# A minibinder against an archaeal RelE/ParE toxin

Our starting design was a 78-residue minibinder, set with one strand and one helix against a type II toxin-antitoxin system RelE/ParE family toxin from a Thermoproteota archaeon.

Target sequence: MNERPKFKLFATESFLKDLERVPKEVKRRIKQRIQEIREDPFREERVREYKNVFKTRIGDYRLAYRVEEDSIILIIVEKRGKIYEELKRRLKGH

Starting design: EEIIVGNFEIYVDEINGEYYLTLIDRKTGNELRFKYIDDVDEAKELVKIFLEEQGEIGLATLILTAVEFILEDPLEQQ

In silico complex, binder last:
């Protein structure tokens, strides 16, 4: 019996603003990776400073998300270099 | 396949080989549903008109970005 992934996918406004700046070919890779993440969101690298926050590499980009109960919340996608500073801003208080 | 942005839910389903895009304003229950004919610009325009009718200004651009993203085909293997 095949079932669809159970995790609901949420996108923050900040994530969508990030996505507007991402090249189309990279967006397609991000979409593929998100589908893989929905199958097993806990297999990616944890960001230890935050509970249930994970990150993964997509070419020169990094995608970070949080897993809550039955939801995946997309937080950041950006070119490497500032993801931890941005996570701090987005998770602490906006 | 679905994605939720604020109070809006966006999803695409397939019925008998035809693809449909649905946008639901979860706050009001208002729904836009139409057949997707592999024309992203047309789909975005329909969504834009619906959002304008709802008075949605703050999220409109971001919802259109999500619509484009959910309609994007997965990348072929690397």
């Amino acid at each position: 019996m095949n079932e669809r992934p159970k995790f609901k996918l949420f996108a923050t406004e900040s994530f969508l603003k990030d996505l507007e700046r991402v090249p189309k070919e990279v967006k397609r890779r991000i979409k593929q990776r998100i589908q893989e993440i929905r199958e097993d969101p806990f297999r990616e690298e944890r960001v230890r400073e935050y509970k249930n926050v994970f990150k993964t590499r997509i070419g020169d980009y990094r995608l970070a998300y949080r897993v809550e109960e039955d939801s995946i919340i997309l937080i950041i996608v950006e070119k490497r270099g500032k993801i931890y500073e941005e996570l701090k801003r987005r998770l602490k208080g906006h | 396949e679905e994605i939720i942005v604020g109070n809006f839910e966006i999803y695409v389903d397939e019925i008998n080989g035809e693809y449909y895009l649905t946008l639901i304003d979860r706050k009001t229950g208002n729904e836009l549903r139409f057949k997707y004919i592999d024309d992203v610009d047309e789909a975005k325009e329909l969504v834009k008109i619906f959002l304008e009718e709802q008075g949605e200004i703050g999220l409109a651009t971001l919802i259109l970005t999500a619509v484009e993203f959910i309609l994007e085909d997965p990348l072929e293997q690397q």

The binder's first strand paired, backbone to backbone, with the target's Leu9 and Ala11. Its second helix lay across the target's helices, from Glu13 to Ile34. Every structure and every shift in binding was computed, and none was checked by measurement.

## L62S

We began with L62S, which outperformed the starting design in predicted binding and became the current lead. On the second helix, Leu62 had pressed against the target's Glu13, Leu16 and Lys17; serine touched only Leu16. A small polar group may suit these partly charged surroundings better.

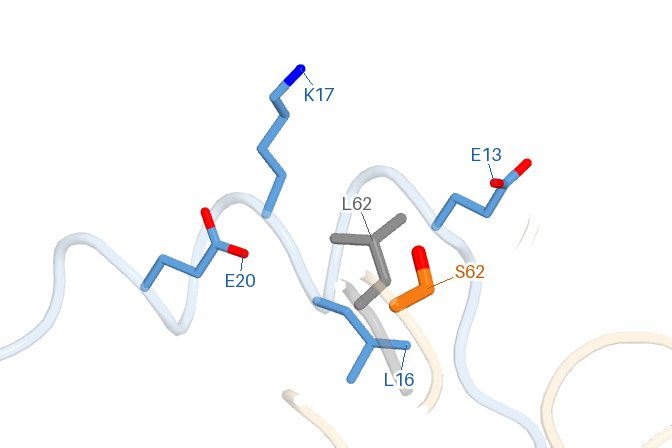
L62S beside Glu13, Leu16, Lys17 and Glu20, with the old side chain gray, the new one orange and target residues blue. These views use one predicted model apiece and draw its polar contacts as dashes; the discussion ignores those that don't recur across predictions.

## E2Q+L59M

Introduced together, E2Q+L59M had no real effect on modelled binding. In the first strand, Gln2 traded a salt bridge with the target's Arg38 for a hydrogen bond, and reached its Lys8 and Leu9. On the second helix, Met59 leaned on the target's Glu13 as leucine had.

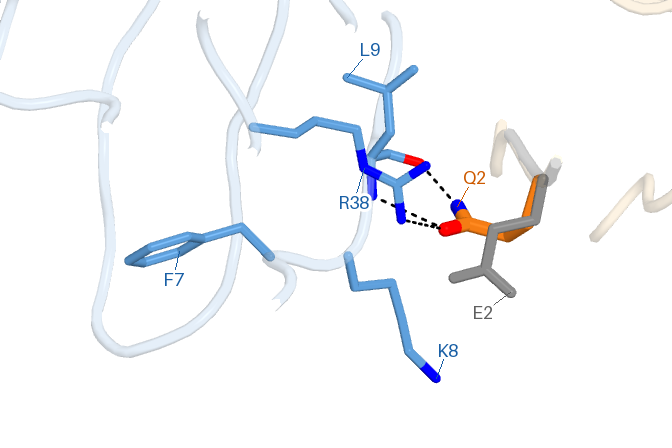
E2Q near the target's Lys8, Leu9 and Arg38.

## G6R

G6R was expected to leave binding much as it was. Arginine gave this binder loop a salt bridge to the target's Glu13, but two contacts elsewhere slipped, perhaps cancelling the benefit.

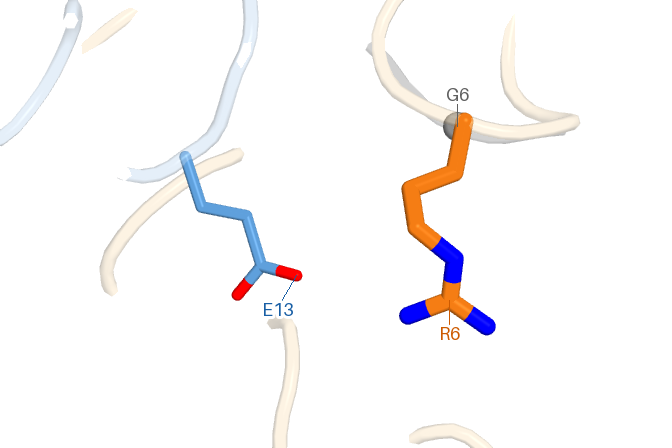
G6R with the target's Glu13.

## E1A+T65V

With E1A+T65V, predicted binding went up, and we carried both forward. The binder's first residue lost its hydrogen bond to the target's Gln35. On the second helix, Val65 gave up threonine's hydrogen bond to the target's Glu20 but stayed against Leu16 and Glu20, while the binder's Ser62 now hydrogen-bonded to Glu13. Neither mutation can take the credit alone.

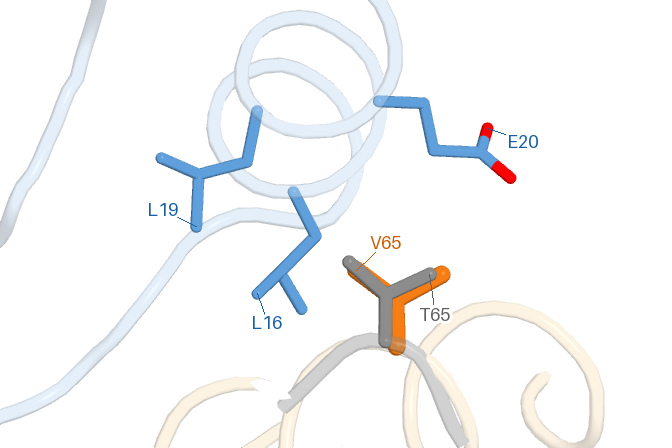
T65V beside the target's Leu16, Leu19 and Glu20.

## F69I

F69I, it seemed, left predicted affinity far lower. The ring of Phe69, late in the second helix, had nestled among the target's Leu19, Lys31 and Ile34. With isoleucine, no reliable bound arrangement emerged, suggesting that a shorter, branched hydrophobe could not fill that space.

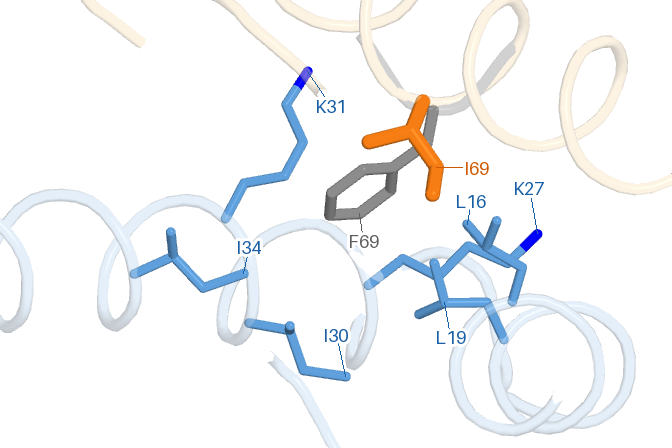
F69I laid onto the earlier design's pose, among the target's Leu19, Lys31 and Ile34.

## V65S

The binder carrying V65S underperformed the current lead in computed binding. Serine restored a hydrogen bond to the target's Glu20 but surrendered valine's packing against Leu16 and Glu20. Nonpolar contact apparently mattered more here.

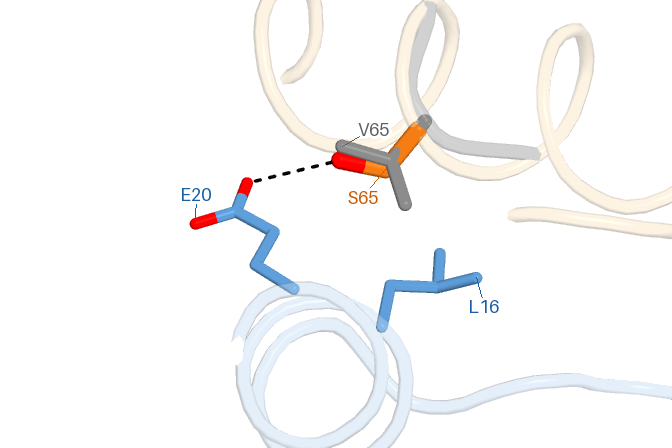
V65S beside the target's Leu16 and Glu20.

## V65L

V65L made little difference to predicted binding, so valine stayed. Leucine covered the same target residues, Leu16 and Glu20, consistent with a position that accepts either hydrophobe.

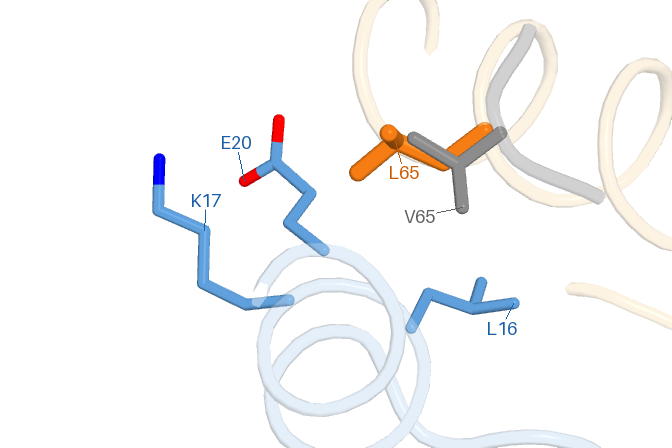
V65L beside the target's Leu16, Lys17 and Glu20.

## I70L

I70L was expected to leave binding about unchanged. Near the end of the second helix, Ile70 had only grazed the target's Lys31. Leucine hydrogen-bonded to it through the backbone, which requires no particular side chain.

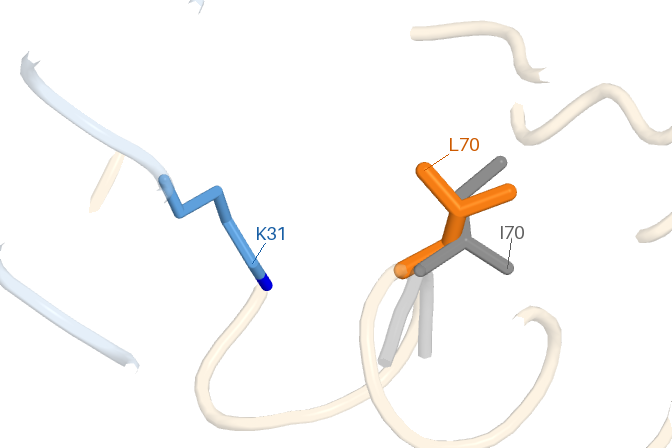
I70L with the target's Lys31.

## L46K+G58E

For L46K+G58E, computed binding stayed put. Position 46, in the first helix, made no lasting target contact, and position 58, in the second, merely brushed the target's Glu13 before and after. Both charges were probably too peripheral to matter.

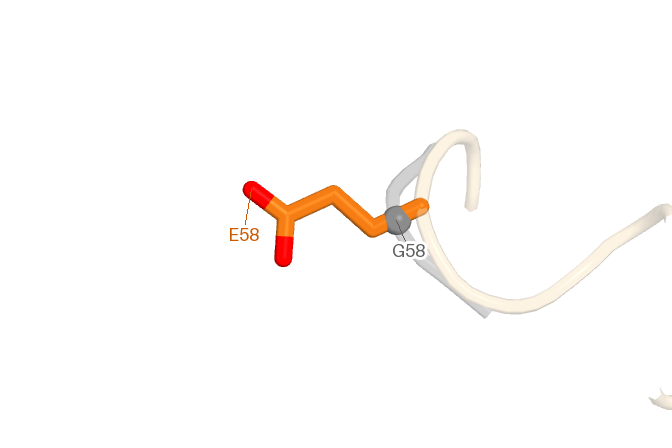
G58E, with no target residue close enough to draw.

## L59N

L59N appeared to lower predicted affinity. Asparagine lost leucine's contact with the target's Glu13, and the binder's Ser62 lost its hydrogen bond there too. Since methionine had been tolerated, a longer nonpolar side chain may help seat this end of the helix.

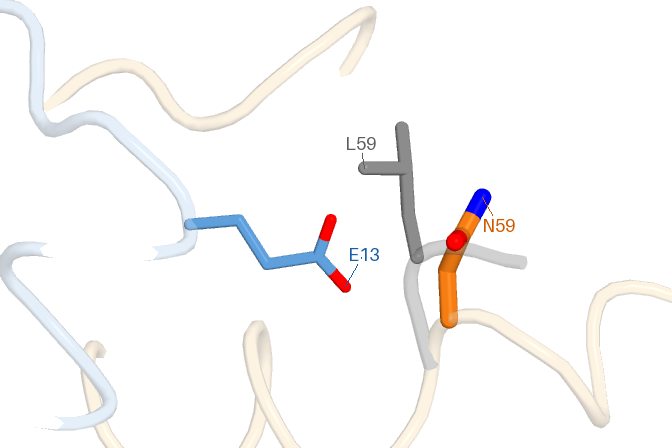
L59N near the target's Glu13.

## E2H+I4M

The binder carrying E2H+I4M fell far short of the current lead in modelled binding. His2 lost glutamate's faint contacts with the target's Lys8 and Arg38. Met4 kept the strand pairing and the contact with the target's Phe10, but let go of Lys8. Isoleucine favors strands and may have steadied this one, though we could not separate the two mutations.

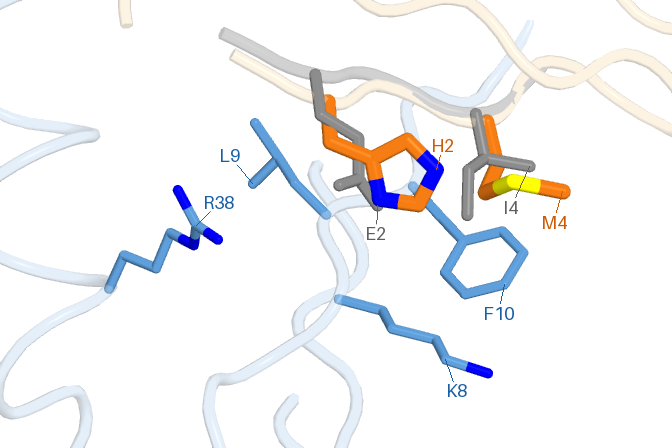
E2H+I4M against the target's Lys8, Leu9, Phe10 and Arg38.

## I3L+P74V

Once introduced, I3L+P74V improved predicted binding and gave us a new lead. In the first strand, Leu3 reached the target's Leu9 as well as Ala11, while loop position 74 had no persistent contact before or after. Better hydrophobic packing is a plausible explanation, but neither mutation was tried alone.

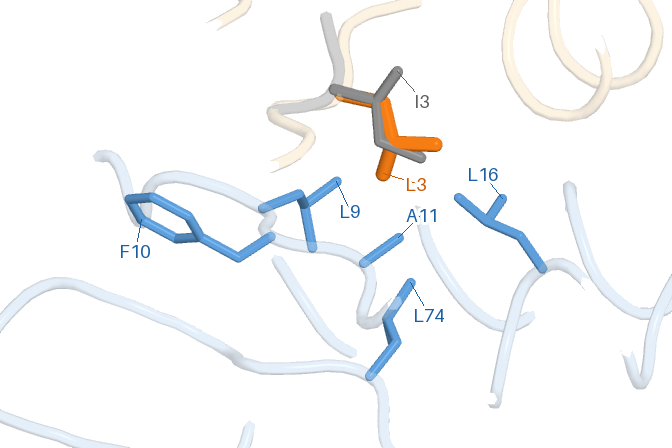
I3L near the target's Leu9, Phe10 and Ala11.

## V12S

V12S was expected to weaken binding, although neither residue at this second-strand position held a target contact. Farther away, the binder's Glu72 lost a backbone hydrogen bond to the target's Lys31, and its Asp73 a salt bridge to Arg28. Valine may have been supporting the binder's own fold.

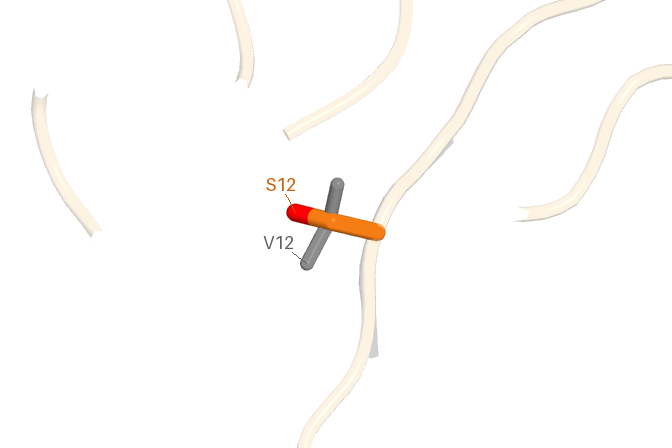
V12S, with no target residue near enough to draw.

## A66F

With A66F, computed binding went down sharply. Ala66, on the second helix, had sat against the target's Leu16, and the variant could not be placed with confidence. Presumably there was no room for a ring.

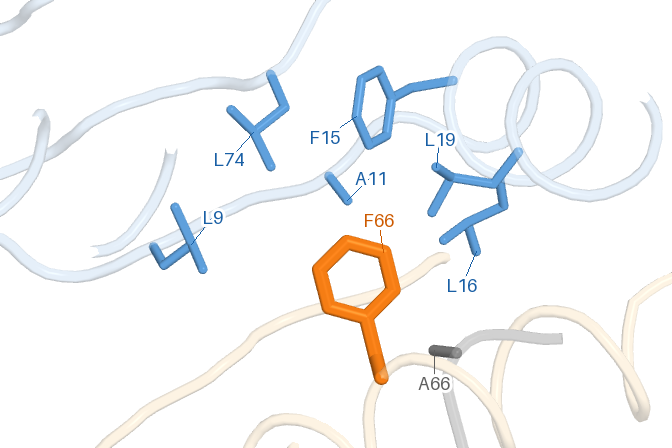
A66F among the target's Leu9, Phe15, Leu16 and Leu19.

## F69D

F69D looked to leave modelled affinity far lower, with no convincing complex. Phe69 had lain among the target's Leu19, Lys27, Ile30, Lys31 and Ile34. Aspartate likely offered too little surface and put a charge among hydrophobes, despite the nearby lysines.

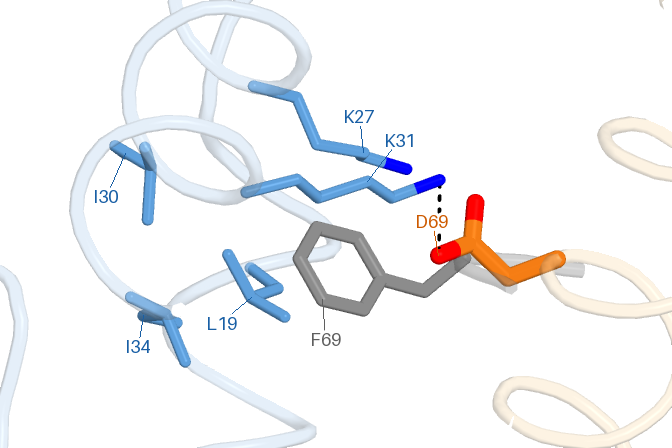
F69D among the target's Leu19, Lys27, Ile30, Lys31 and Ile34.

## S62I+F69H

The binder carrying S62I+F69H trailed the current lead badly in predicted binding, and again no trustworthy pose emerged. Isoleucine could not supply Ser62's hydrogen bond to the target's Glu13, and histidine was smaller and more polar than Phe69. Earlier rounds made both suspect, but this one could not divide the blame.

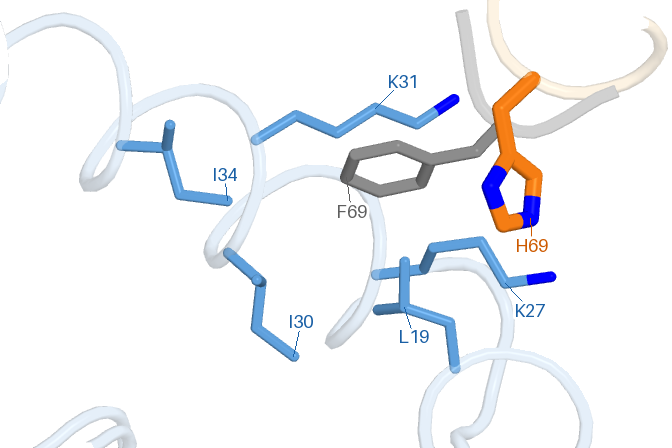
F69H among the target's Leu19, Lys27, Ile30, Lys31 and Ile34.

## A1M

A1M improved modelled binding, and we kept it. At the binder's N-terminus, alanine had made no stable contact, whereas methionine lay against the target's Lys31 and Ile34. Its long, flexible side chain probably extended the nonpolar patch used by the binder's Phe69.

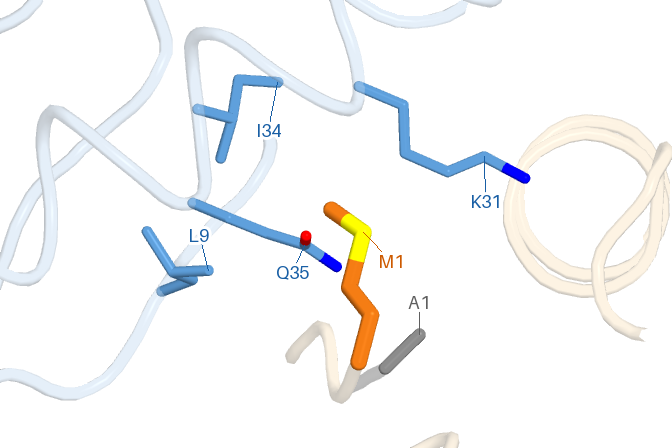
A1M near the target's Leu9, Lys31, Ile34 and Gln35.

## E2D

E2D was expected to leave binding essentially as it was, so glutamate stayed. The shorter acid kept the salt bridge to the target's Arg38.

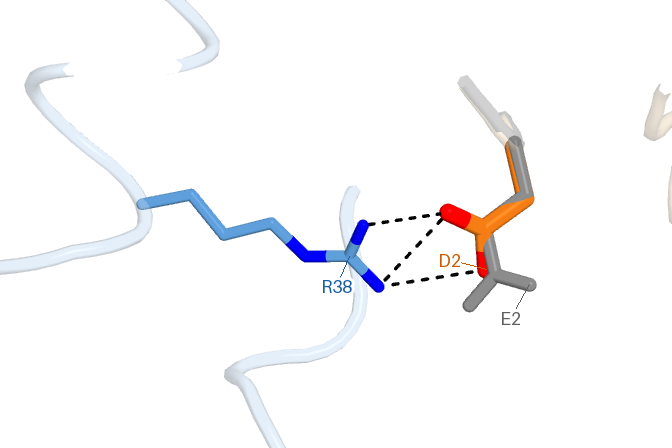
E2D with the target's Arg38.

## What this target wants from a binder

The best design overall carried E1M+I3L+L62S+T65V+P74V and was predicted to bind far better than the starting design.

Final sequence: MELIVGNFEIYVDEINGEYYLTLIDRKTGNELRFKYIDDVDEAKELVKIFLEEQGEIGLATSILVAVEFILEDVLEQQ

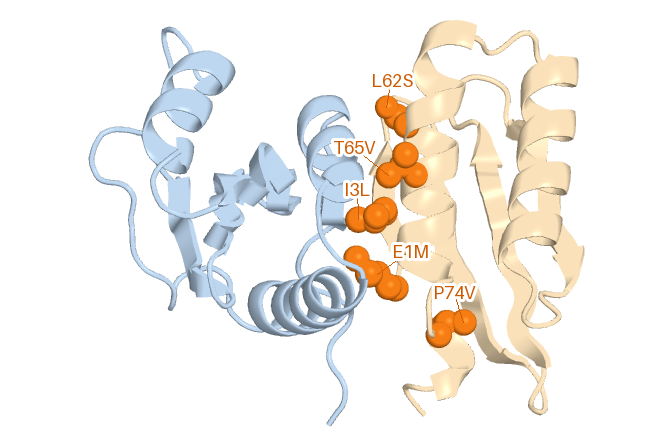
The whole final complex, target pale blue and binder pale orange, with side chains that differ from the start as orange spheres.

The predictions favored a paired strand beside a closely fitted helix. On the strand, the binder's Ile4 paired with the target's Leu9 and Ala11, and its Leu3 and Val5 supplied hydrophobic contact. Just before it, methionine at position 1 reached the target's Lys31 and Ile34. Position 2 accepted either acid opposite the target's Arg38, and glutamine in a double mutation.

On the helix, the predictions favored phenylalanine at 69, little alanine at 66, valine or leucine at 65, small polar serine at 62, and leucine or perhaps methionine at 59. Beyond it, the binder's Glu72 and Asp73 complemented the target's Lys24, Lys27 and Arg28.

They argued against replacing Phe69, crowding position 66, making the E2H+I4M pair, or putting small polar residues at 59, 65 or even the noncontacting position 12. Added charges at the margins brought no computed gain.